A protein surface rich in lysine and arginine poses an awkward chemical problem: its charges are well solvated, and a binder must repay the cost of displacing that water. The site considered here, on a G/U mismatch-specific uracil-DNA glycosylase from Anaeroplasma, sets such residues around a loop of serine, proline and alanine. The binder is a three-helix miniprotein of 73 residues. All structures and binding effects described here are computed, not measured.

Target sequence: MKKQRTKNSIQHPFSPIIYPNSKILILGSFPSVISRENDFYYGNSKNRFWKVLGLIFDKDFISLSNEEKVNALKELHIALYDVVYSCTIDNSSDSSIEDVVYADIPSLIENTEINHIYCNGKKAYALLLKAYPMYKDRTVLLPSTSPANAAWNIDRLFEKWKELKLH

Starting design: NNKRVKKAAKKLMKLLKKFFKMEKSGNSSKEEINKILDQVEDAEIEFEEEVSGDPKLYNIVLDGLLGFQDKVD

Computed backbone of the complex, before any changes:
Amino acid sequence: MKKQRTKNSIQHPFSPIIYPNSKILILGSFPSVISRENDFYYGNSKNRFWKVLGLIFDKDFISLSNEEKVNALKELHIALYDVVYSCTIDNSSDSSIEDVVYADIPSLIENTEINHIYCNGKKAYALLLKAYPMYKDRTVLLPSTSPANAAWNIDRLFEKWKELKLH
Amino acid sequence: NNKRVKKAAKKLMKLLKKFFKMEKSGNSSKEEINKILDQVEDAEIEFEEEVSGDPKLYNIVLDGLLGFQDKVD
């Protein structure tokens, strides 16, 4: 109890994009620092999330405002959120994510039509199934759209991510 | 610190170089390709964890990584 180290608790800054008519849910782990600075999901222009979604659904998401993106997801029956609700970053010399509080995914999707969950990357997939192993049979792992996941070019991403269009 | 970030970025770059060599040669099995793709994503996760909370450093390193990708595309 006498530890003087400063730990910064970070809470998920965005509202879930989840509606009663949502049919699929896309989950990341936690918004990147760039996304948090830009105040929206996948707000780093180098992230391929909005581009790959645009290829799948033949829509130019990149030109849309944040509110227009929300409306487009709603019309496509796509829910969007992250697995981690809050975590702690130790600012001493260690940048690891600690003290994870999971989002209450079961309550968020309780009154929806969501039948499949798609995890954007291995970290989201591992965290989701650690917190909610009952979702294993309805969860699909997709390659991370993060720009640092550079072996996955847009064509490779599209070939895996097009599964979203299975209704 | 910067040393841990640079180490993580070097690890990621090394794996990317290995992947692009394997792809260019055409001699690797699908299993070998999938294994290296998985290792790249693990290294990407480690990199993002190391730069957590420092957007300027993240962008500097990321731009270096993307510059390398452009050379091999």
């Amino acid at each position: 109890m006498k530890k003087q180290r400063t730990k910064n608790s970070i809470q998920h800054p965005f509202s879930p994009i989840i509606y009663p008519n949502s049919k699929i849910l896309i989950l990341g782990s936690f918004p990147s620092v760039i996304s948090r600075e830009n105040d929206f999901y996948y707000g780093n222009s180098k992230n391929r999330f909005w581009k790959v979604l645009g290829l799948i659904f033949d829509k130019d998401f990149i030109s849309l405002s944040n509110e227009e993106k929300v409306n487009a997801l709603k019309e496509l029956h796509i829910a969007l959120y992250d697995v981690v609700y809050s975590c702690t970053i130790d600012n001493s010399s260690d940048s690891s994510i600690e003290d994870v509080v999971y989002a209450d995914i079961p309550s968020l999707i309780e009154n929806t039509e969501i039948n499949h969950i798609y995890c954007n990357g291995k970290k989201a997939y591992a965290l989701l199934l650690k917190a909610y192993p009952m979702y294993k049979d309805r969860t699909v792992l997709l390659p991370s759209t993060s720009p640092a996941n550079a072996a996955w070019n847009i064509d490779r991403l599209f070939e895996k991510w097009k599964e979203l269009k299975l209704h | 610190n910067n040393k841990r970030v640079k180490k993580a970025a070097k690890k990621l770059m090394k794996l990317l170089k290995k992947f692009f060599k394997m792809e260019k040669s055409g001699n690797s099995s699908k299993e070998e390709i999938n294994k290296i793709l998985d290792q790249v994503e693990d290294a990407e996760i480690e990199f993002e964890e190391e730069v957590s909370g420092d957007p300027k450093l993240y962008n500097i390193v990321l731009d270096g990584l993307l510059g390398f990708q452009d050379k091999v595309d």

In the starting model, helix 1 of the binder meets target A150, A151 and R156. Helix 2 runs past target K122, K123 and the S146–W152 loop, while helix 3 reaches target V33, I34 and K46. Each variant is compared with the working design, the best found up to that point.

The first variant combines R4T, V40S, E48Q and G53I. Binder V40 rests on target A151 and E48 hydrogen-bonds to target S146, while R4 and G53 only graze the target. The set is predicted to weaken binding. Q48 keeps the hydrogen bond, and T4 and I53 find target D94 and N91, but S40 makes scant contact. Losing nonpolar cover over target A151, or a negative charge near a basic surface, may outweigh the additions.

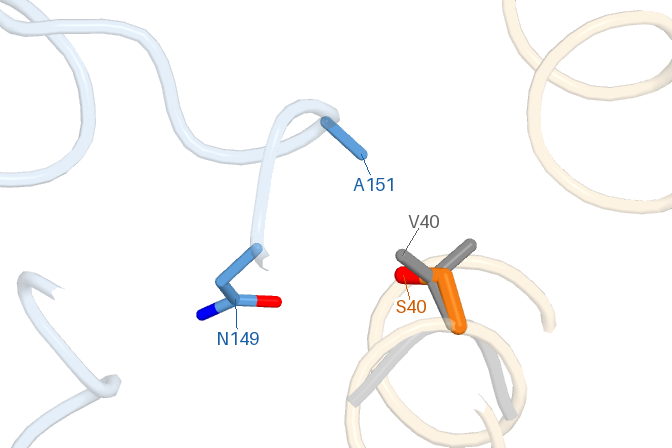
V40S beside target N149 and A151, with the old side chain gray, the new one orange and target residues blue. Here and below, any dashes link polar atoms that lie close in one sampled model; the text counts only contacts that most of the models share.

L16I and V40L alter a leucine lying against target A150 and A151 and the valine that shares the latter. The predicted effect is negative. I16 retains only target A150, and L40 hardly reaches A151. Both remain hydrophobic, which suggests that shape matters around this small methyl group.

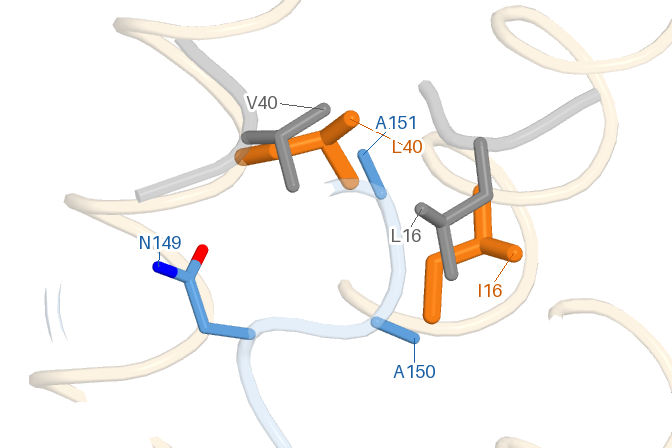
L16I and V40L with target N149, A150 and A151.

L37G removes a side chain from target A151 and W152, and L62P replaces one touching target K46, P147 and A148. Together they are predicted to destabilize the complex severely, and no reliable binding arrangement emerges. Glycine and proline both disfavor helices, so the fold may suffer along with the contacts.

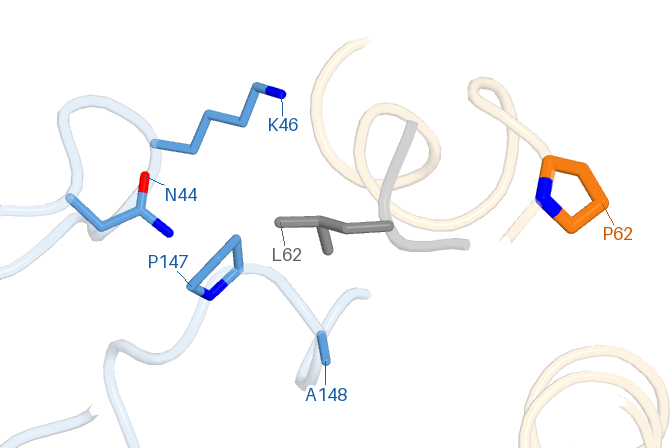
L62P, overlaid on the working design's pose, with target N44, K46, P147 and A148.

L37K changes the same leucine, alongside Q69K, whose glutamine hydrogen-bonds to the backbone of target A150. This pair is predicted to boost binding, and both substitutions enter the working design. K37 still lies against target W152, probably through its methylene chain, and binder E41 gains contact with target S144. Yet the new lysines sit near like charges, target R156 and R48, and the hydrogen bond is gone, so the contacts do not explain the gain.

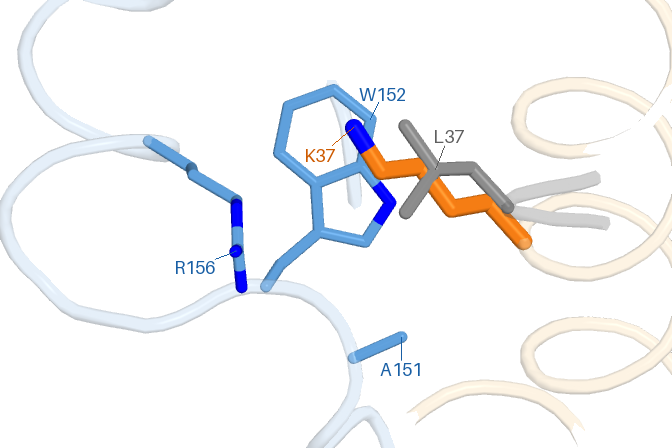
L37K with target A151, W152 and R156.

In R4Y with I45L, the arginine lies close to target R5 and the isoleucine leans on target K123. The variant is computed to be unfavorable. Y4 has no lasting contact, and although L45 still meets target K123, binder D38 and E41 lose packing against target K122 and S144. Helix 2 may be seated a little differently.

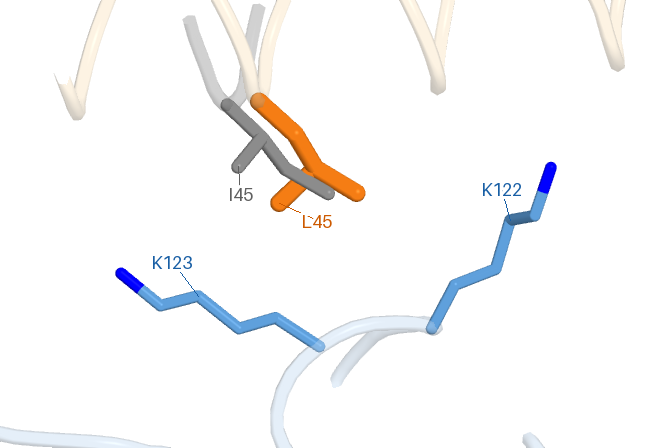
I45L with target K122 and K123.

E50Q alters a residue without a steady partner, and L66Y one that now only brushes target K46 and P147. Predicted binding is essentially unchanged, and neither is retained. Y66 hydrogen-bonds to the backbone of target P147 and touches A150, but the same packing by binder D38 and E41 is lost, perhaps cancelling the benefit.

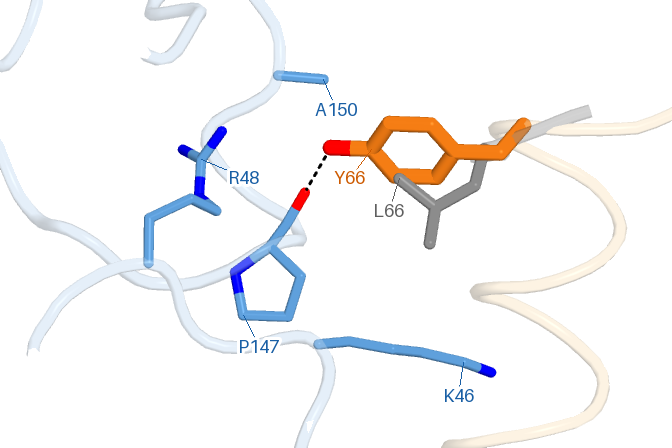
L66Y with target K46, R48, P147 and A150.

The next variant carries E41K, P55H, Y58R and K69Y. Binder E41 hydrogen-bonds to the backbone of target K122, P55 and Y58 cover target V33, E37 and I34, and K69 is near target R48. The predicted effect is strongly negative, with no dependable placement of the binder. Charge reversal beside target K122 is a plausible cause, though any of the four could contribute.

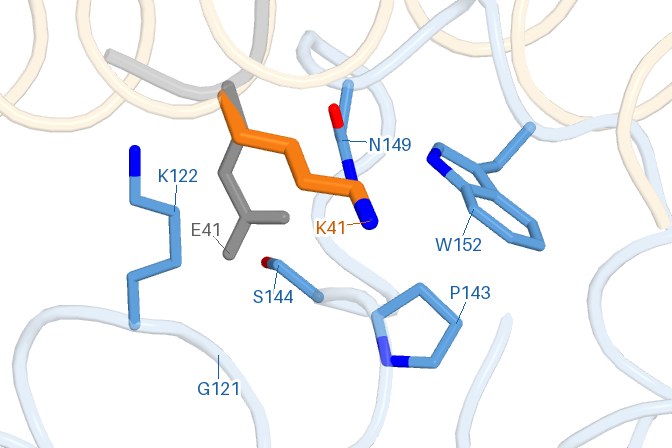
E41K, overlaid on the working design's pose, with target G121, K122, S144 and N149.

K37P replaces the lysine on target W152, while S52N changes a serine at the fringe of target V33 and I89. These are predicted to diminish binding. P37 touches target A151 and W152, and N52 settles against I89, so the contacts offer no explanation; proline may strain helix 2.

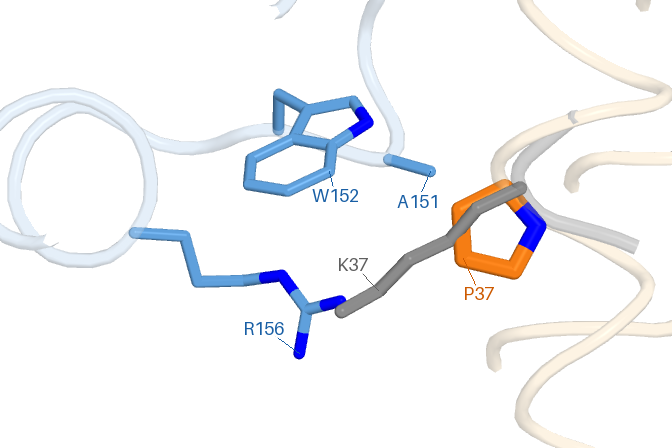
K37P with target A151, W152 and R156.

E44A and E49D shorten two glutamates. The first hydrogen-bonds to target S146 and lies along A148 and N149, and the second forms a salt bridge with target K123. The pair is predicted to strengthen binding and is carried forward. A44 touches only target A148, while D49 preserves the salt bridge. Alanine may spare the cost of desolvating a carboxylate against an uncharged loop, although the two effects cannot be separated.

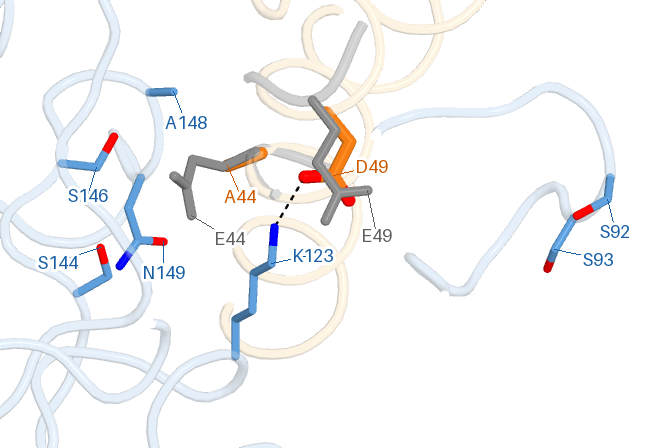
E44A and E49D with target K123, S146, A148 and N149.

F19Y adds a hydroxyl to the ring on target A151, and D42A removes a salt-bridge partner of target K122. The result is computed to be highly unfavorable. Y19 keeps its packing and gains a hydrogen bond to target R156, whereas A42 loses touch with the target. The missing ion pair is the likelier cause.

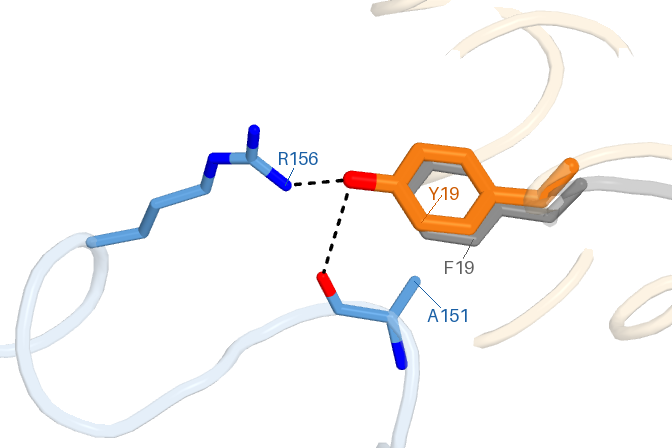
F19Y with target A151 and R156.

R4Q, L16I, E48D and L66K come together next. Binder R4 skims target D94, L16 covers target A150 and A151, E48 hydrogen-bonds to target S146, and L66 rests on target K46. The combination is predicted to weaken binding greatly, leaving the complex without a credible model. Aspartate may fall short of target S146, and K66 would face another lysine.

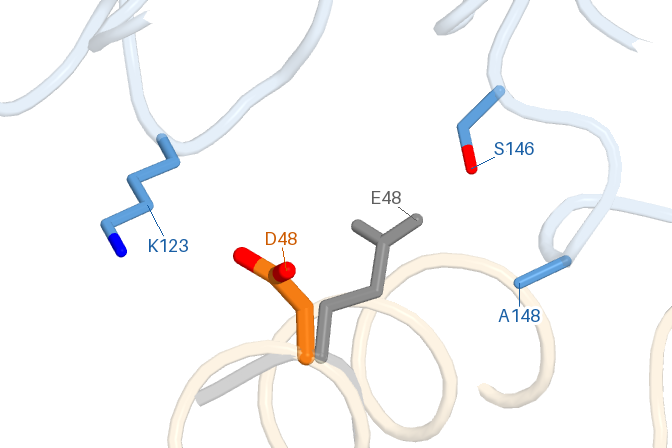
E48D, overlaid on the working design's pose, with target K123, S146 and A148.

P55A and N59S affect a proline on target V33 and E37 and an asparagine just reaching target I34. The predicted effect is neutral, and the working design stands. A55 and S59 reproduce those contacts, suggesting that the proline ring is dispensable.

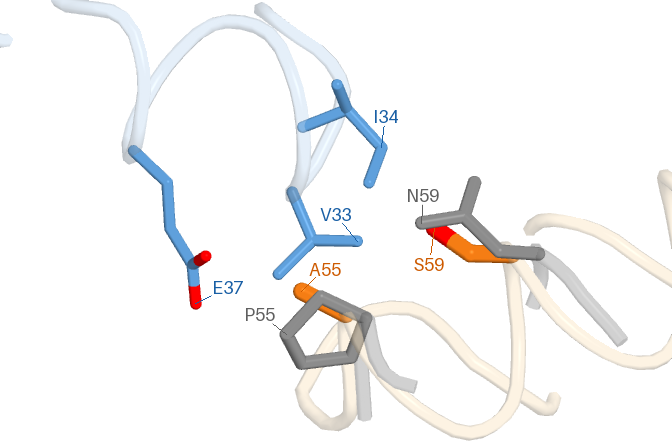
P55A and N59S with target V33, I34 and E37.

F20M and Y58H replace a phenylalanine at the edge of target A150 and the tyrosine on target I34. They are predicted to destabilize the complex. M20 has no steady contact, and H58 stays on target I34. Despite added contacts along helix 2, the smaller, more polar ring may cover that isoleucine less well.

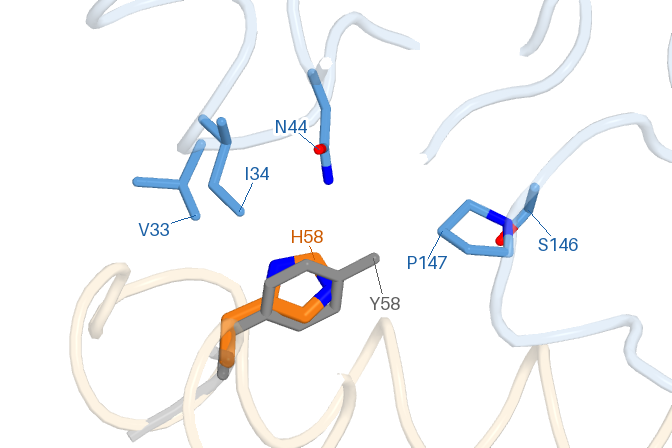
Y58H with target V33, I34 and P147.

P55A returns with E46D, V51A and F68V. Of the four original residues, only the proline steadily touches the target, at V33 and E37. The predicted effect is positive, and all four join the working design. A55 keeps target V33 and A51 now grazes it, while D46 and V68 remain unengaged. Binder F47 regains target A148, and the backbone of binder S52 hydrogen-bonds to target R36. Smaller side chains may let the helices settle, but no single substitution can be credited.

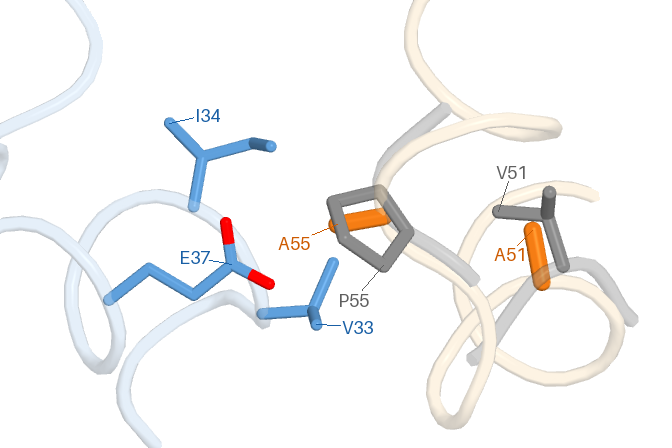
P55A and V51A with target V33, I34 and E37.

Another variant comprises E23L, E41N, E50N and S52I. Binder E23 pairs with target R156, E41 binds the backbone of target K122, E50 brushes target S92, and S52 holds target R36. The set is predicted to diminish binding sharply, and its docking becomes uncertain. Removing three negative charges opposite a basic surface is a likely reason.

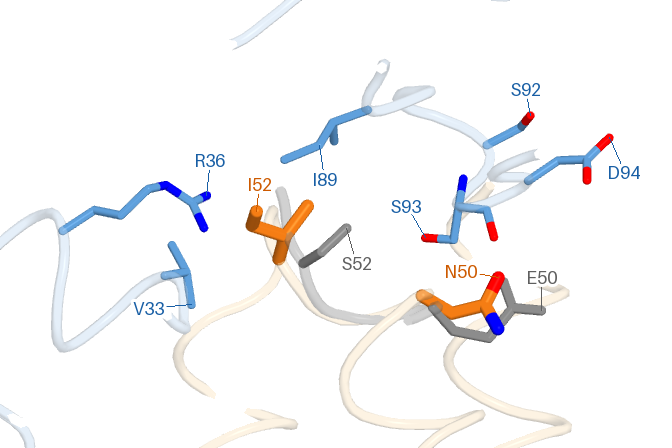
S52I and E50N, overlaid on the working design's pose, with target V33, R36, I89 and S92.

F19L, D49N, L62A and D63A alter the packing on target A151, the salt bridge to target K123, the packing on target K46 and P147, and the salt bridge to K46, respectively. A large negative effect is predicted. The binder shifts, N49 offers target K123 only a hydrogen bond, and A62 and A63 all but release target K46. L19 still meets target A151, so the loosened hold on the lysines is the more evident loss.

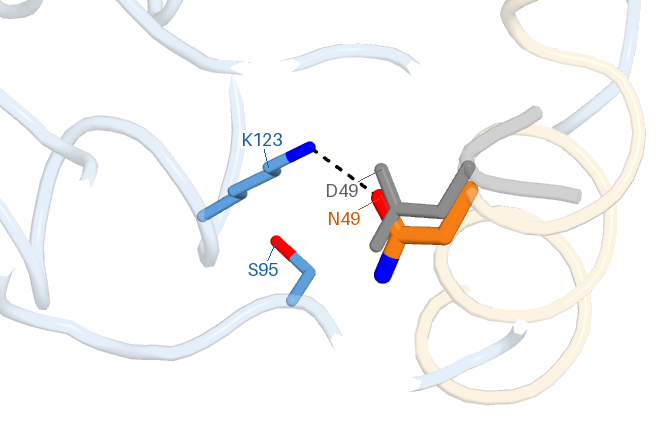
D49N with target S95 and K123.

E41K recurs with D63I, replacing binder carboxylates that engage the backbone of target K122 and the side chain of target K46. This is computed to be very unfavorable, and no trustworthy complex results. Each substitution withdraws negative charge from beside a lysine, and the first probably adds repulsion.

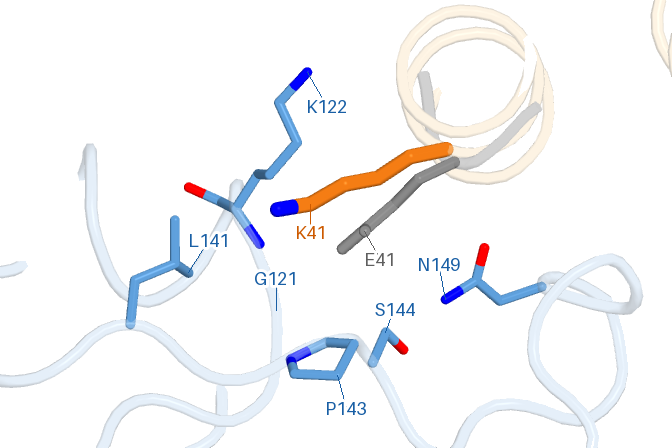
E41K, overlaid on the working design's pose, with target G121, K122, S144 and N149.

E41F changes the same glutamate, together with L62E at the leucine on target K46 and P147. The pair is predicted to destabilize the complex greatly, again without a well-defined arrangement. Phenylalanine cannot supply the hydrogen bond to the target backbone, and glutamate is probably a poor cover for proline.

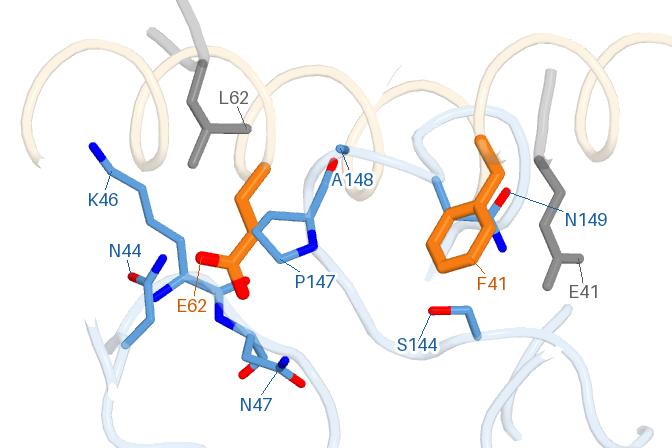
E41F and L62E, overlaid on the working design's pose, with target K46, S144, P147 and N149.

E41H and I45W put rings in place of the glutamate at target K122 and the isoleucine on target K123. Together they are predicted to weaken binding substantially. H41 spreads across target G121, K122, P143, S144 and N149, and W45 lies on both lysines, but the hydrogen bond to the K122 backbone disappears. Broader contact apparently cannot replace a well-placed carboxylate.

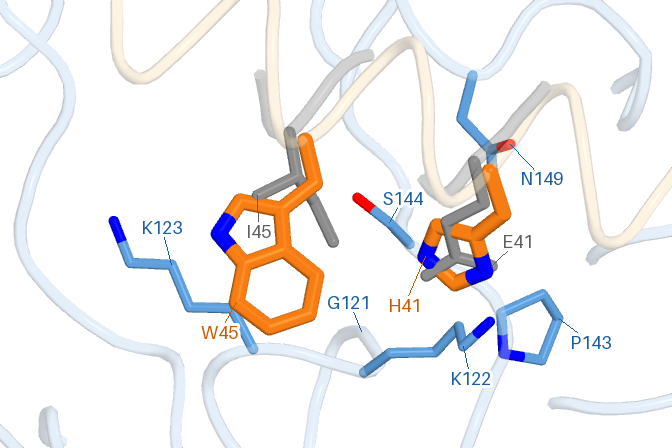
E41H and I45W with target G121, K122, K123, P143, S144 and N149.

The best design overall carries L37K, E44A, E46D, E49D, V51A, P55A, F68V and Q69K. It is predicted to bind far more strongly than the starting design, with a confidently modelled interface.

Final design: NNKRVKKAAKKLMKLLKKFFKMEKSGNSSKEEINKIKDQVEDAAIDFEDEASGDAKLYNIVLDGLLGVKDKVD

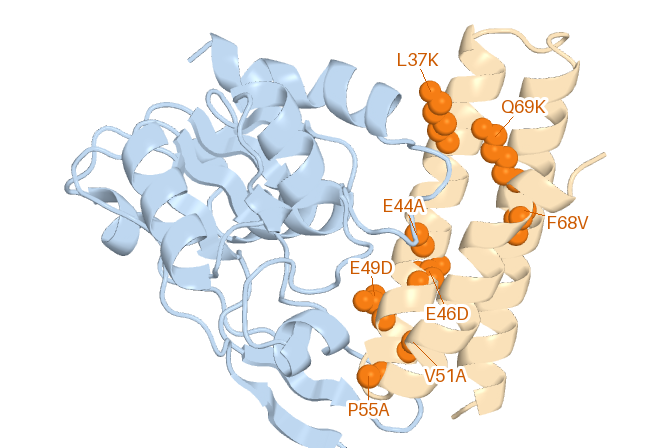
The final complex, with the target pale blue, the binder pale orange and the side chains that differ from the start as orange spheres.

The predictions favor a binder that meets this target's positive charges with carboxylates: binder D38 and D42 at target K122, D49 at K123, D63 at K46 and E23 at R156. They also favor binder E41 against the target K122 backbone and E48 at target S146. Every variant replacing E41 is predicted to bind far more weakly, although none changes it alone.

Between these polar sites, the models prefer closely fitted nonpolar side chains: binder L16, F19 and V40 around target A150 and A151, I45 on target K123, Y58 on target I34, and L62 on target K46 and P147. Alanine suits binder positions 44 and 55, and lysine is accommodated at position 37 against target W152. The predictions argue against removing or reversing the acids that face target lysines, introducing proline or glycine within helices, and trading a specific polar interaction for bulk.